# Fitting an antibody to a DUF5615 protein

An arginine on a short helix is the landmark of this site, and both chains of the starting antibody reach toward it. The target is a DUF5615 domain-containing protein from Actinomycetota, possibly shown as just one domain. All structures and binding effects here are computed, not measured in a laboratory.

Target: MRLLLDANLSPKRVGAALEAQGHDVLALAANPRLSALDDPEVLALAADQDRILVTRNCRDFAPLLREWAEAGRSHSGCILIWTLGHQQFDAIIDGVARVLESRPEPSAWGDVTLAL

Starting antibody Fv: VH: DVQLQESGPSLVKPSQTLSLTCSVTGDSVTNQIWSWIRKFPGNRLEYMGYVAPDGSTAYNPSLKSRISITRDTSKNQYYLDLNSVTTEDTATYYCANDRGEYWGQGTLVTVSA VL: DIVLTQSPATLSVTPGNSVSLSCRASQSVYIRLHWYQQKSHESPRLLIKYAQFRASGIPSRFSGSGSGTDFTLSINSVETEDFGMYFCQQTNEDHSTFGGGTKLEIK

Here is the predicted structure of the unmutated complex.
């Protein structure tokens, strides 16, 4: 699966583990120019690159996703991490992996938002 | 507000090193990516390189053997050194944050014998 | 290097009319393309970041669109202060590049 990890997710711990599982991961925190993107820019980048957005920032992204849906704008999927802290690396990795396994077809992620 | 100001010589002789200072106020030099850009006669812009918050740098490949970008956190400044200049290095030099939101006024550097 | 080709090189317009400026990349830069204005004797001014997002303080008559290799800056109802040079910049790679510019001038 093609993934985009929001800047509050660890490239070394979460990103590397998901890459080891065979996913194509763009981790914003590993790119000096992308780590300071605004949330609308993050969502636009993920959608443009056909990547599932993975974020812990549910408060800011939930309204943006609603706004896109109301405007008829499409995205390639989003995983909102609701209950896990940034240092719960194994729990984040396992949760993301399970959600991706339950929806293994990239085309099944169009405009889909799932919560962990 | 963030402000940037270039300083340094306006005239440099061929084969010498061009050295410029960017003074940053309103933000720490360690909080952003800071860049050098130059504009040649004829309105062509060239990205020269950057220094990131962790001190890492990236340079224009055409300049890589001659360029160094460094910083001094105690003075809140960052620097451009361009070695072995020729008349082709005559340009207006700008410092800017890499997101392009803040630019210095620019300083014209002429390379001439 | 990622080459950015801007067209036209010069665009003459009567104030009040609308214009579009083109920037084409030699390979995909996704949405990592930005637009700048530069007037004579001034520093560049960021107009549009990430293809479509207006920078702080930029009037709504400026808008950007595109992704991948084909990008457009639109100026609705050009004003006299809008004349000058316009540059696109890509940041898809650590080595950033600029387009050759479009000069917007009074017709």
């Amino acid at each position: 699966m093609r993934l985009l990890l929001d800047a509050n997710l660890s490239p070394k711990r979460v990103g590397a583990a998901l890459e080891a599982q065979g996913h194509d991961v763009l981790a914003l925190a590993a790119n000096p120019r992308l780590s300071a993107l605004d949330d609308p820019e993050v969502l636009a980048l993920a959608a443009d690159q056909d990547r599932i957005l993975v974020t812990r920032n549910c408060r800011d992204f939930a309204p943006l996703l609603r706004e896109w849906a109301e405007a008829g704008r499409s995205h390639s999927g989003c995983i909102l991490i609701w209950t896990l802290g940034h240092q719960q690396f194994d729990a984040i990795i396992d949760g993301v992996a399970r959600v991706l396994e339950s929806r293994p077809e990239p085309s099944a992620w169009g405009d889909v938002t799932l919560a962990l | 507000d963030v402000q940037l100001q270039e300083s340094g010589p306006s005239l440099v002789k061929p084969s010498q090193t061009l050295s410029l200072t960017c003074s940053v106020t309103g933000d720490s030099v360690t909080n952003q990516i800071w860049s050098w850009i130059r504009k040649f006669p004829g309105n062509r812009l060239e990205y020269m390189g950057y220094v990131a918050p962790d001190g890492s740098t990236a340079y224009n490949p055409s300049l890589k053997s001659r360029i160094s970008i460094t910083r001094d956190t105690s003075k809140n400044q960052y620097y451009l050194d361009l070695n072995s200049v020729t008349t082709e290095d005559t340009a207006t030099y700008y410092c800017a944050n890499d997101r392009g939101e803040y630019w210095g006024q620019g300083t014209l550097v002429t390379v001439s014998a | 290097d990622i080459v950015l080709t801007q067209s036209p090189a010069t665009l003459s317009v009567t104030p009040g009319n609308s214009v579009s400026l083109s920037c084409r990349a030699s390979q995909s830069v996704y949405i990592r393309l930005h637009w700048y204005q530069q007037k004579s004797h001034e520093s560049p001014r960021l107009l549009i970041k990430y293809a479509q997002f207006r920078a702080s303080g930029i009037p709504s008559r400026f808008s950007g669109s595109g992704s991948g290799t084909d990008f457009t800056l639109s100026i609705n109802s050009v004003e006299t202060e809008d004349f000058g040079m316009y540059f696109c910049q890509q940041t898809n790679e650590d080595h950033s590049t600029f387009g050759g510019g479009t000069k917007l001038e009074i017709k």

Numbering runs sequentially along each chain. The arginine is the target's Arg33, and each round is compared with the working design, the best so far.

## Round 1

Do threonine in place of heavy-chain Ser56 and proline in place of light-chain Glu93 damage binding? Ser56 has no steady target contact, while Glu93's backbone hydrogen-bonds to the target's Arg33.

Prediction: They don't; binding improves, and both are kept. Thr56 stays clear, and Pro93 rests against the target's Asn31. Backbone bonding to Arg33 shifts to light-chain Asn92, and heavy-chain Arg99 gains a salt bridge to the target's Asp38. Proline may stiffen the loop, but neither mutation is tested alone.

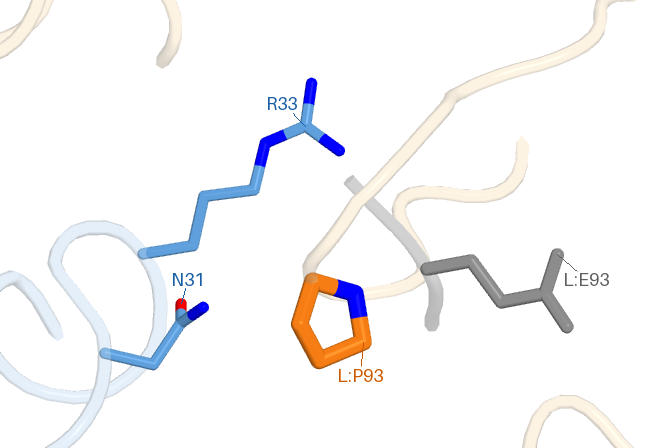
Proline in place of light-chain Glu93 near target Asn31 and Arg33, with the old binder overlaid on the new pose (old side chain gray, new orange, target blue). Only one of the repeated predictions is pictured each time, with dashes for its possible hydrogen bonds; some don't hold up in repeat predictions, and the text doesn't count them.

## Round 2

Would isoleucine in place of light-chain Phe53 make a stronger or weaker candidate? This CDR-L2 ring lies across the target's helical Pro40, Glu41 and Ala44.

Prediction: Much weaker, it seems. Isoleucine only grazes Glu41, and light-chain Ser67 loses its hydrogen bond to the target's Asp48. A branched side chain probably cannot cover this patch as a flat ring does.

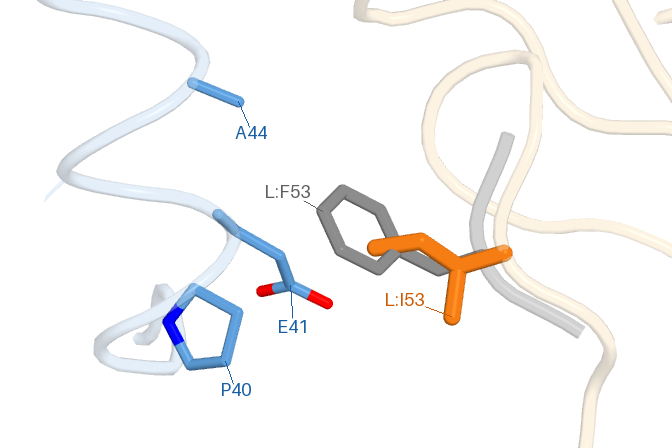
Isoleucine in place of light-chain Phe53, with target Pro40, Glu41 and Ala44.

## Round 3

Does glycine in place of light-chain Lys49 improve binding? This framework lysine forms salt bridges with the target's Asp38 and Glu41.

Prediction: No, it's roughly neutral, and Lys49 stays. Glycine makes no steady contact. The bridges may be worth little because heavy-chain Arg99 also serves this acidic patch.

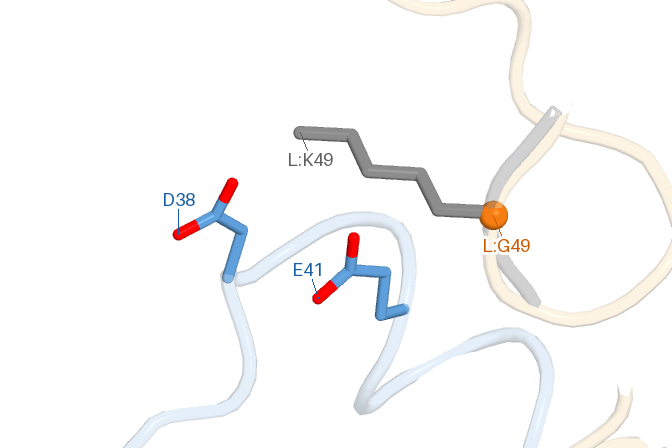
Glycine in place of light-chain Lys49, with target Asp38 and Glu41.

## Round 4

Is binding preserved with leucine in place of light-chain Tyr50? This CDR-L2 tyrosine sits against the target's Leu37 and Glu41.

Prediction: No, it's reduced. Leucine keeps Glu41 but loses Leu37, and light-chain Ser67 again releases Asp48. The ring's breadth seems necessary to span both neighbors.

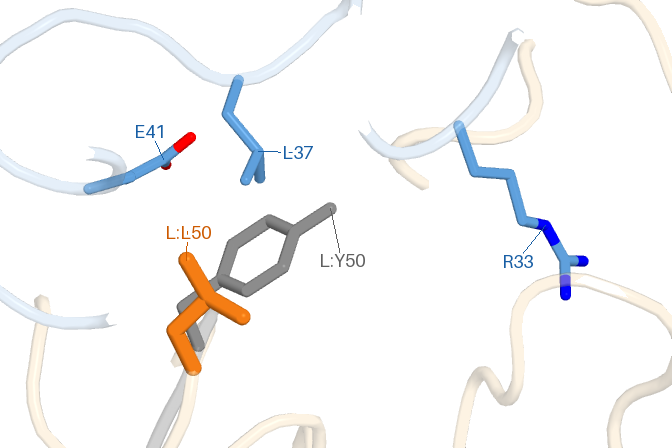
Leucine in place of light-chain Tyr50, with target Arg33, Leu37 and Glu41.

## Round 5

Where does tryptophan in place of light-chain Phe53 land relative to the working design? Phenylalanine covers the target's Pro40, Glu41 and Ala44.

Prediction: Below it. Tryptophan touches the same residues, so the contacts don't explain the drop. Its larger ring may fit less comfortably.

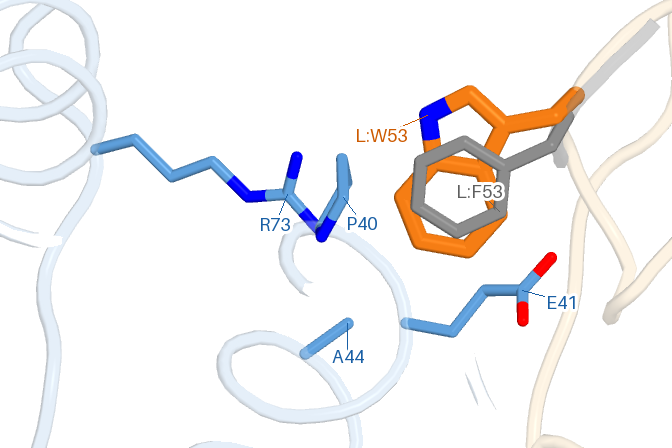
Tryptophan in place of light-chain Phe53, with target Pro40, Glu41, Ala44 and Arg73.

## Round 6

Would tyrosine in place of light-chain Phe53 strengthen the grip? It adds a hydroxyl to the ring lying on the target's Pro40, Glu41 and Ala44.

Prediction: No, it weakens the grip greatly. Tyrosine holds no steady contact, light-chain Ile31 leaves the target's Leu45, and light-chain Lys49 loses its bridges. The patch apparently suits phenylalanine's particular size and nonpolar edge.

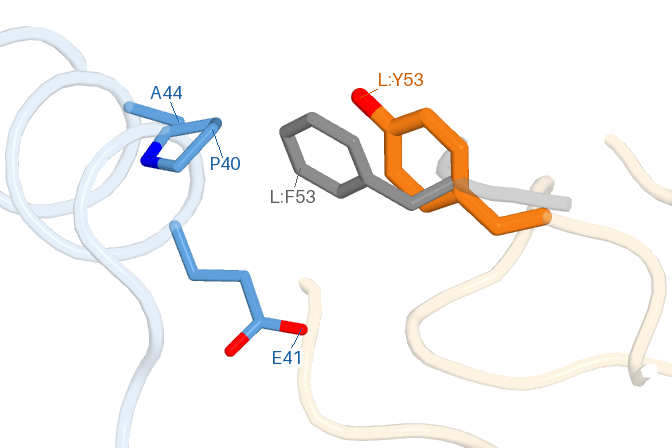
Tyrosine in place of light-chain Phe53, with target Pro40, Glu41 and Ala44.

## Round 7

Does leucine in place of heavy-chain Tyr50 damage binding? This CDR-H2 ring presses against the target's Arg33.

Prediction: It does; binding suffers badly. No reliable bound arrangement emerges. An aromatic face can attract arginine's flat, charged tip, an interaction leucine cannot supply.

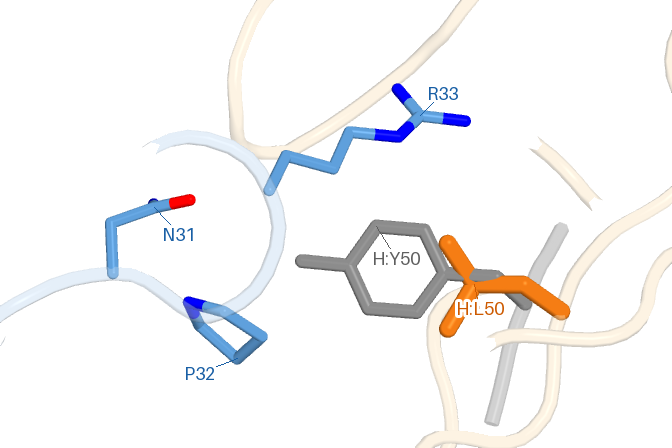
Leucine in place of heavy-chain Tyr50, with target Asn31, Pro32 and Arg33.

## Round 8

Would valine in place of light-chain Thr91 make a stronger or weaker candidate? This CDR-L3 threonine also lies against the target's Arg33.

Prediction: Stronger, it seems, and valine joins the working design. It only brushes Arg33, while heavy-chain Thr56 now meets the target's Pro32. That contact also appears in losing variants, so it explains little. Swapping a hydroxyl for a methyl may suit a sheltered spot.

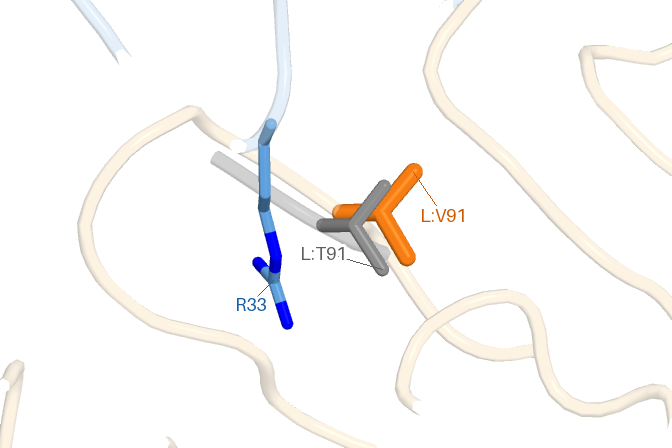
Valine in place of light-chain Thr91, with target Arg33.

## Round 9

Does arginine in place of heavy-chain Gln32 improve binding? This CDR-H1 glutamine has no lasting contact with the target.

Prediction: No, it's about neutral, and Gln32 stays. Arginine finds no partner either, so its charge probably goes unused.

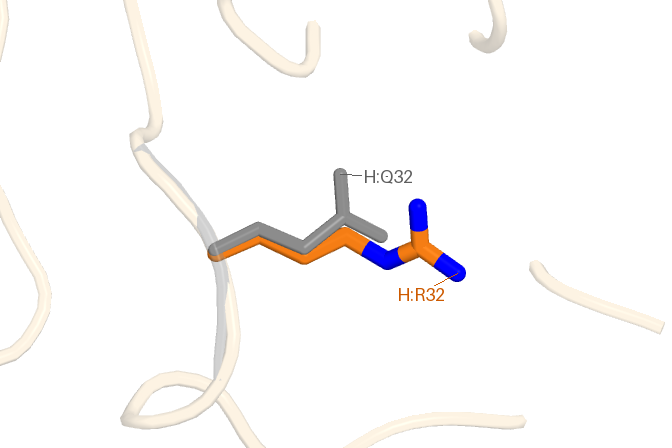
Arginine in place of heavy-chain Gln32, with no target residue near enough to draw.

## Round 10

Is binding preserved with glycine in place of heavy-chain Asp54? This CDR-H2 aspartate makes no steady target contact.

Prediction: Yes, essentially preserved, and the working design is unchanged. Glycine stays clear too. Heavy-chain Thr56 slips off the target's Pro32, suggesting again that this contact matters little.

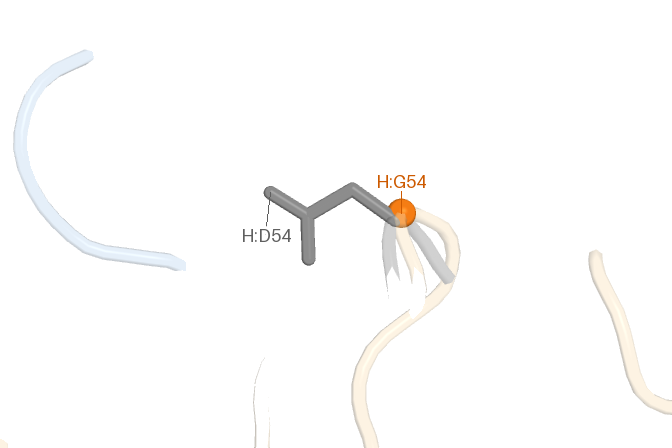
Glycine in place of heavy-chain Asp54, with no target residue within drawing range.

## Round 11

Where does serine in place of light-chain Tyr30 land relative to the working design? This CDR-L1 ring leans on the target's Asp48 and Gln49.

Prediction: Above it, so serine is carried forward. It hydrogen-bonds to Asp48. This polar end of the helix seems better served by a compact donor than a bulky ring.

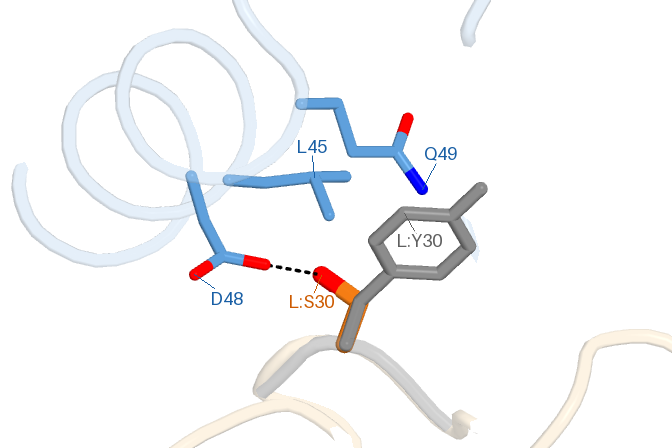
Serine in place of light-chain Tyr30, with target Leu45, Asp48 and Gln49.

## Round 12

Would leucine in place of light-chain Pro93 strengthen the grip? Proline now touches the target's Asn31 and Leu34.

Prediction: No, binding stays roughly where it was, and proline remains. Leucine keeps those contacts and takes over light-chain Asn92's backbone bond to Arg33. Proline's rigidity therefore looks dispensable.

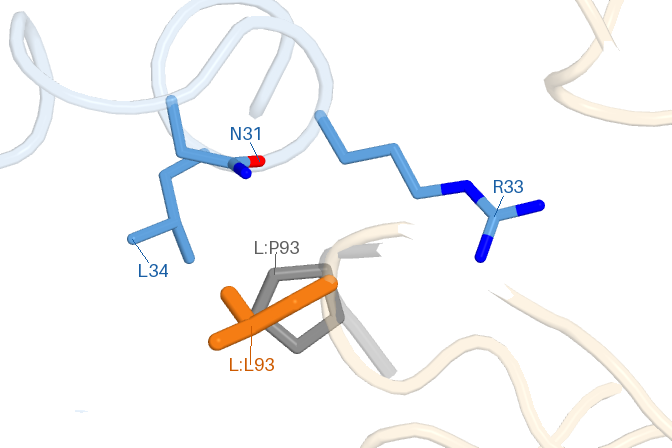
Leucine in place of light-chain Pro93, with target Asn31, Arg33 and Leu34.

## Round 13

Does glutamine in place of heavy-chain Ile33 damage binding? This CDR-H1 isoleucine nestles against the target's Pro32 and Arg33.

Prediction: It does, severely. The complex has no dependable modelled pose. A flexible, polar amide is probably a poor match for proline's ring and arginine's hydrocarbon stem.

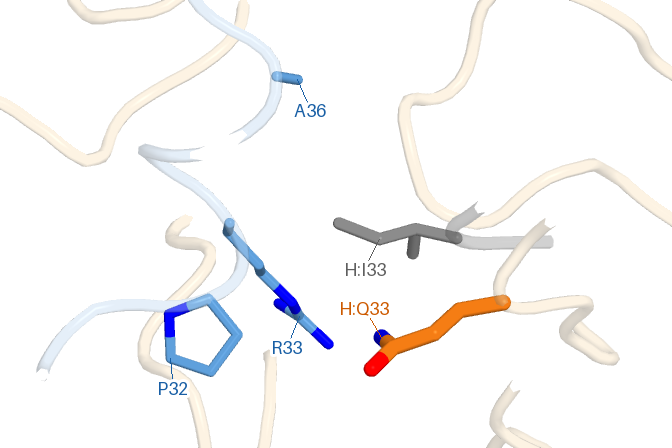
Glutamine in place of heavy-chain Ile33, with target Pro32, Arg33 and Ala36.

## Round 14

Would tyrosine in place of heavy-chain Arg99 make a stronger or weaker candidate? This CDR-H3 arginine bridges to the target's Asp38 and Glu41 and hydrogen-bonds to its Ala36 backbone.

Prediction: Far weaker, it seems, with no trustworthy placement on the target. Tyrosine lacks the charge and spread of hydrogen-bond donors that likely anchor this acidic patch.

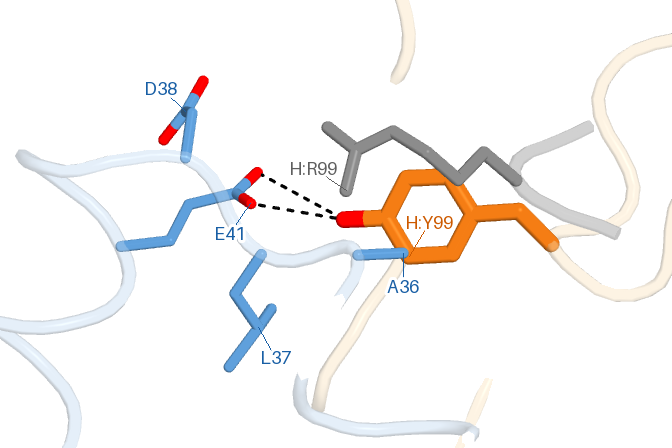
Tyrosine in place of heavy-chain Arg99, with target Ala36, Leu37, Asp38 and Glu41.

## Round 15

Does arginine in place of light-chain Tyr50 improve binding? The tyrosine spans the target's Leu37 and Glu41.

Prediction: No, it makes binding much worse. Arginine bridges to Glu41, but heavy-chain Arg99 loses its own bridge there. As with leucine, the Leu37 contact disappears, and the added charge probably just competes for an occupied partner.

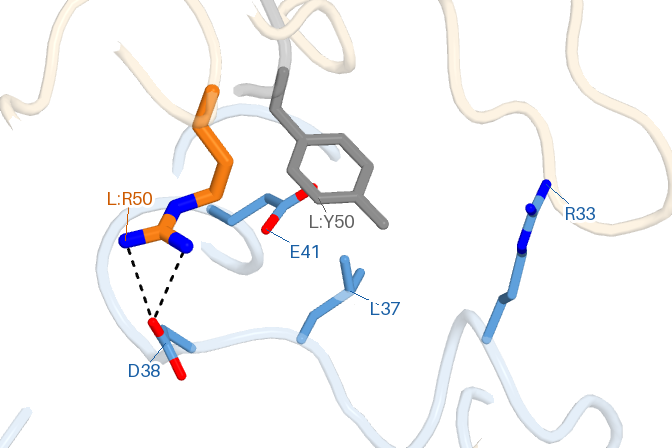
Arginine in place of light-chain Tyr50, with target Arg33, Leu37, Asp38 and Glu41.

## Round 16

Is binding preserved with valine in place of light-chain Arg32? This CDR-L1 arginine skims the target's Leu26, Leu34, Leu45 and Gln49.

Prediction: No, it's reduced. Valine grazes only Leu34 and Leu45. Light-chain Ser30 gains a bond to Gln49, but light-chain Gln52 loses its bond to the target's Arg73, and heavy-chain Ala52 leaves Pro32. The long side chain may help seat its neighbors.

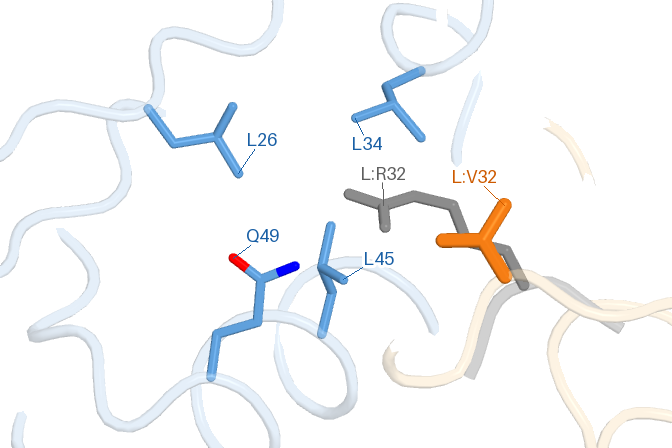
Valine in place of light-chain Arg32, with target Leu26, Leu34, Leu45 and Gln49.

## Round 17

Where do tyrosine in place of heavy-chain Ala52 and glutamine in place of light-chain Val91 land relative to the working design? Alanine touches the target's Pro32, and valine brushes its Arg33.

Prediction: Far below it. Tyrosine keeps Pro32 and glutamine presses on Arg33, but light-chain Pro93 loses Asn31 and Leu34, and light-chain His95 loses its backbone bond to Arg33. Added bulk may displace CDR-L3, though neither mutation can be blamed alone.

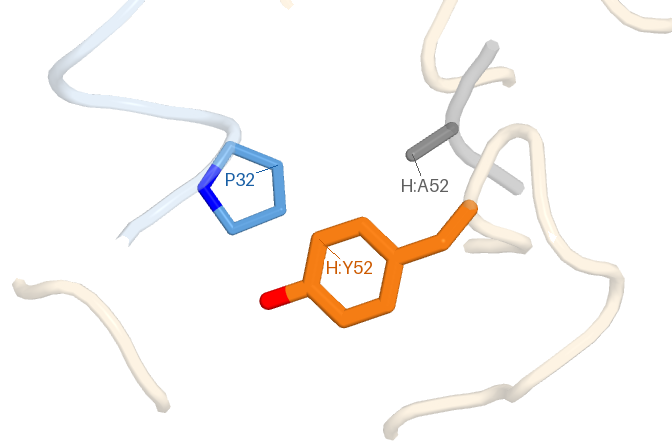
Tyrosine in place of heavy-chain Ala52, with target Pro32.

## Round 18

Would asparagine in place of light-chain Ser96 strengthen the grip? This CDR-L3 serine hydrogen-bonds to the target's Arg33.

Prediction: No, it weakens the grip sharply. Asparagine still bonds to Arg33, but a backbone bond to that arginine moves from light-chain His95 to Pro93. The larger side chain may distort a tight pocket.

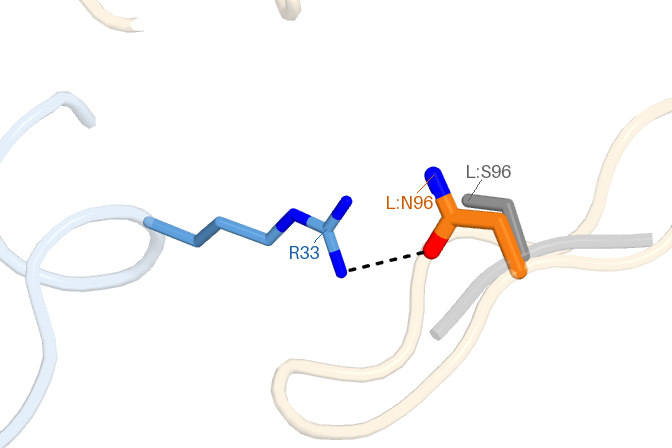
Asparagine in place of light-chain Ser96, with target Arg33.

## The resulting design

The best design is that of round 11, carrying heavy-chain Thr56 and light-chain Ser30, Val91 and Pro93. It is predicted to bind far better than the start, with a confidently modelled interface.

Final antibody Fv: VH: DVQLQESGPSLVKPSQTLSLTCSVTGDSVTNQIWSWIRKFPGNRLEYMGYVAPDGTTAYNPSLKSRISITRDTSKNQYYLDLNSVTTEDTATYYCANDRGEYWGQGTLVTVSA VL: DIVLTQSPATLSVTPGNSVSLSCRASQSVSIRLHWYQQKSHESPRLLIKYAQFRASGIPSRFSGSGSGTDFTLSINSVETEDFGMYFCQQVNPDHSTFGGGTKLEIK

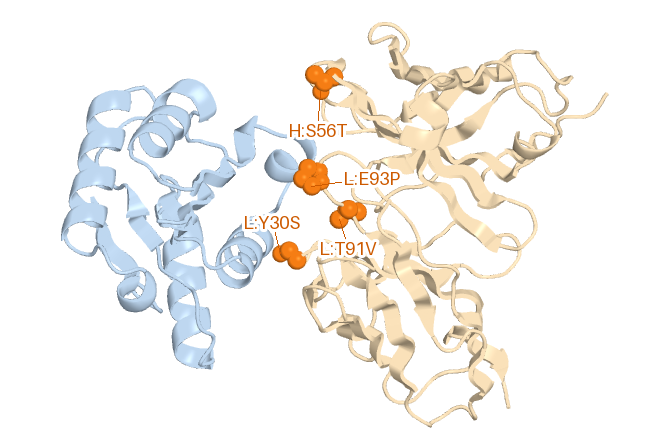
The whole final complex, with target pale blue, binder pale orange and side chains that differ from the start as orange spheres.

## What does this target want?

The predictions favor a close-fitting pocket around the target's Arg33: aromatic Tyr50 and nonpolar Ile33 from the heavy chain, with small Val91 and Ser96 from the light chain. Heavy-chain Asp98 and Tyr47 add a salt bridge and a hydrogen bond, though neither is varied.

For the target's Asp38 and Glu41, they favor heavy-chain Arg99, while light-chain Lys49 appears optional. From the target's Leu37 to Ala44, they favor light-chain Tyr50 and specifically phenylalanine at light-chain position 53. Near its Asp48 and Gln49, they prefer a small donor at light-chain position 30 and the long light-chain Arg32.

They disfavor crowding the arginine pocket, replacing the rings beside Arg33, Leu37 and Pro40, and substituting a rival charge beside Glu41. A new salt bridge or an unchanged set of contacts does not by itself secure predicted binding.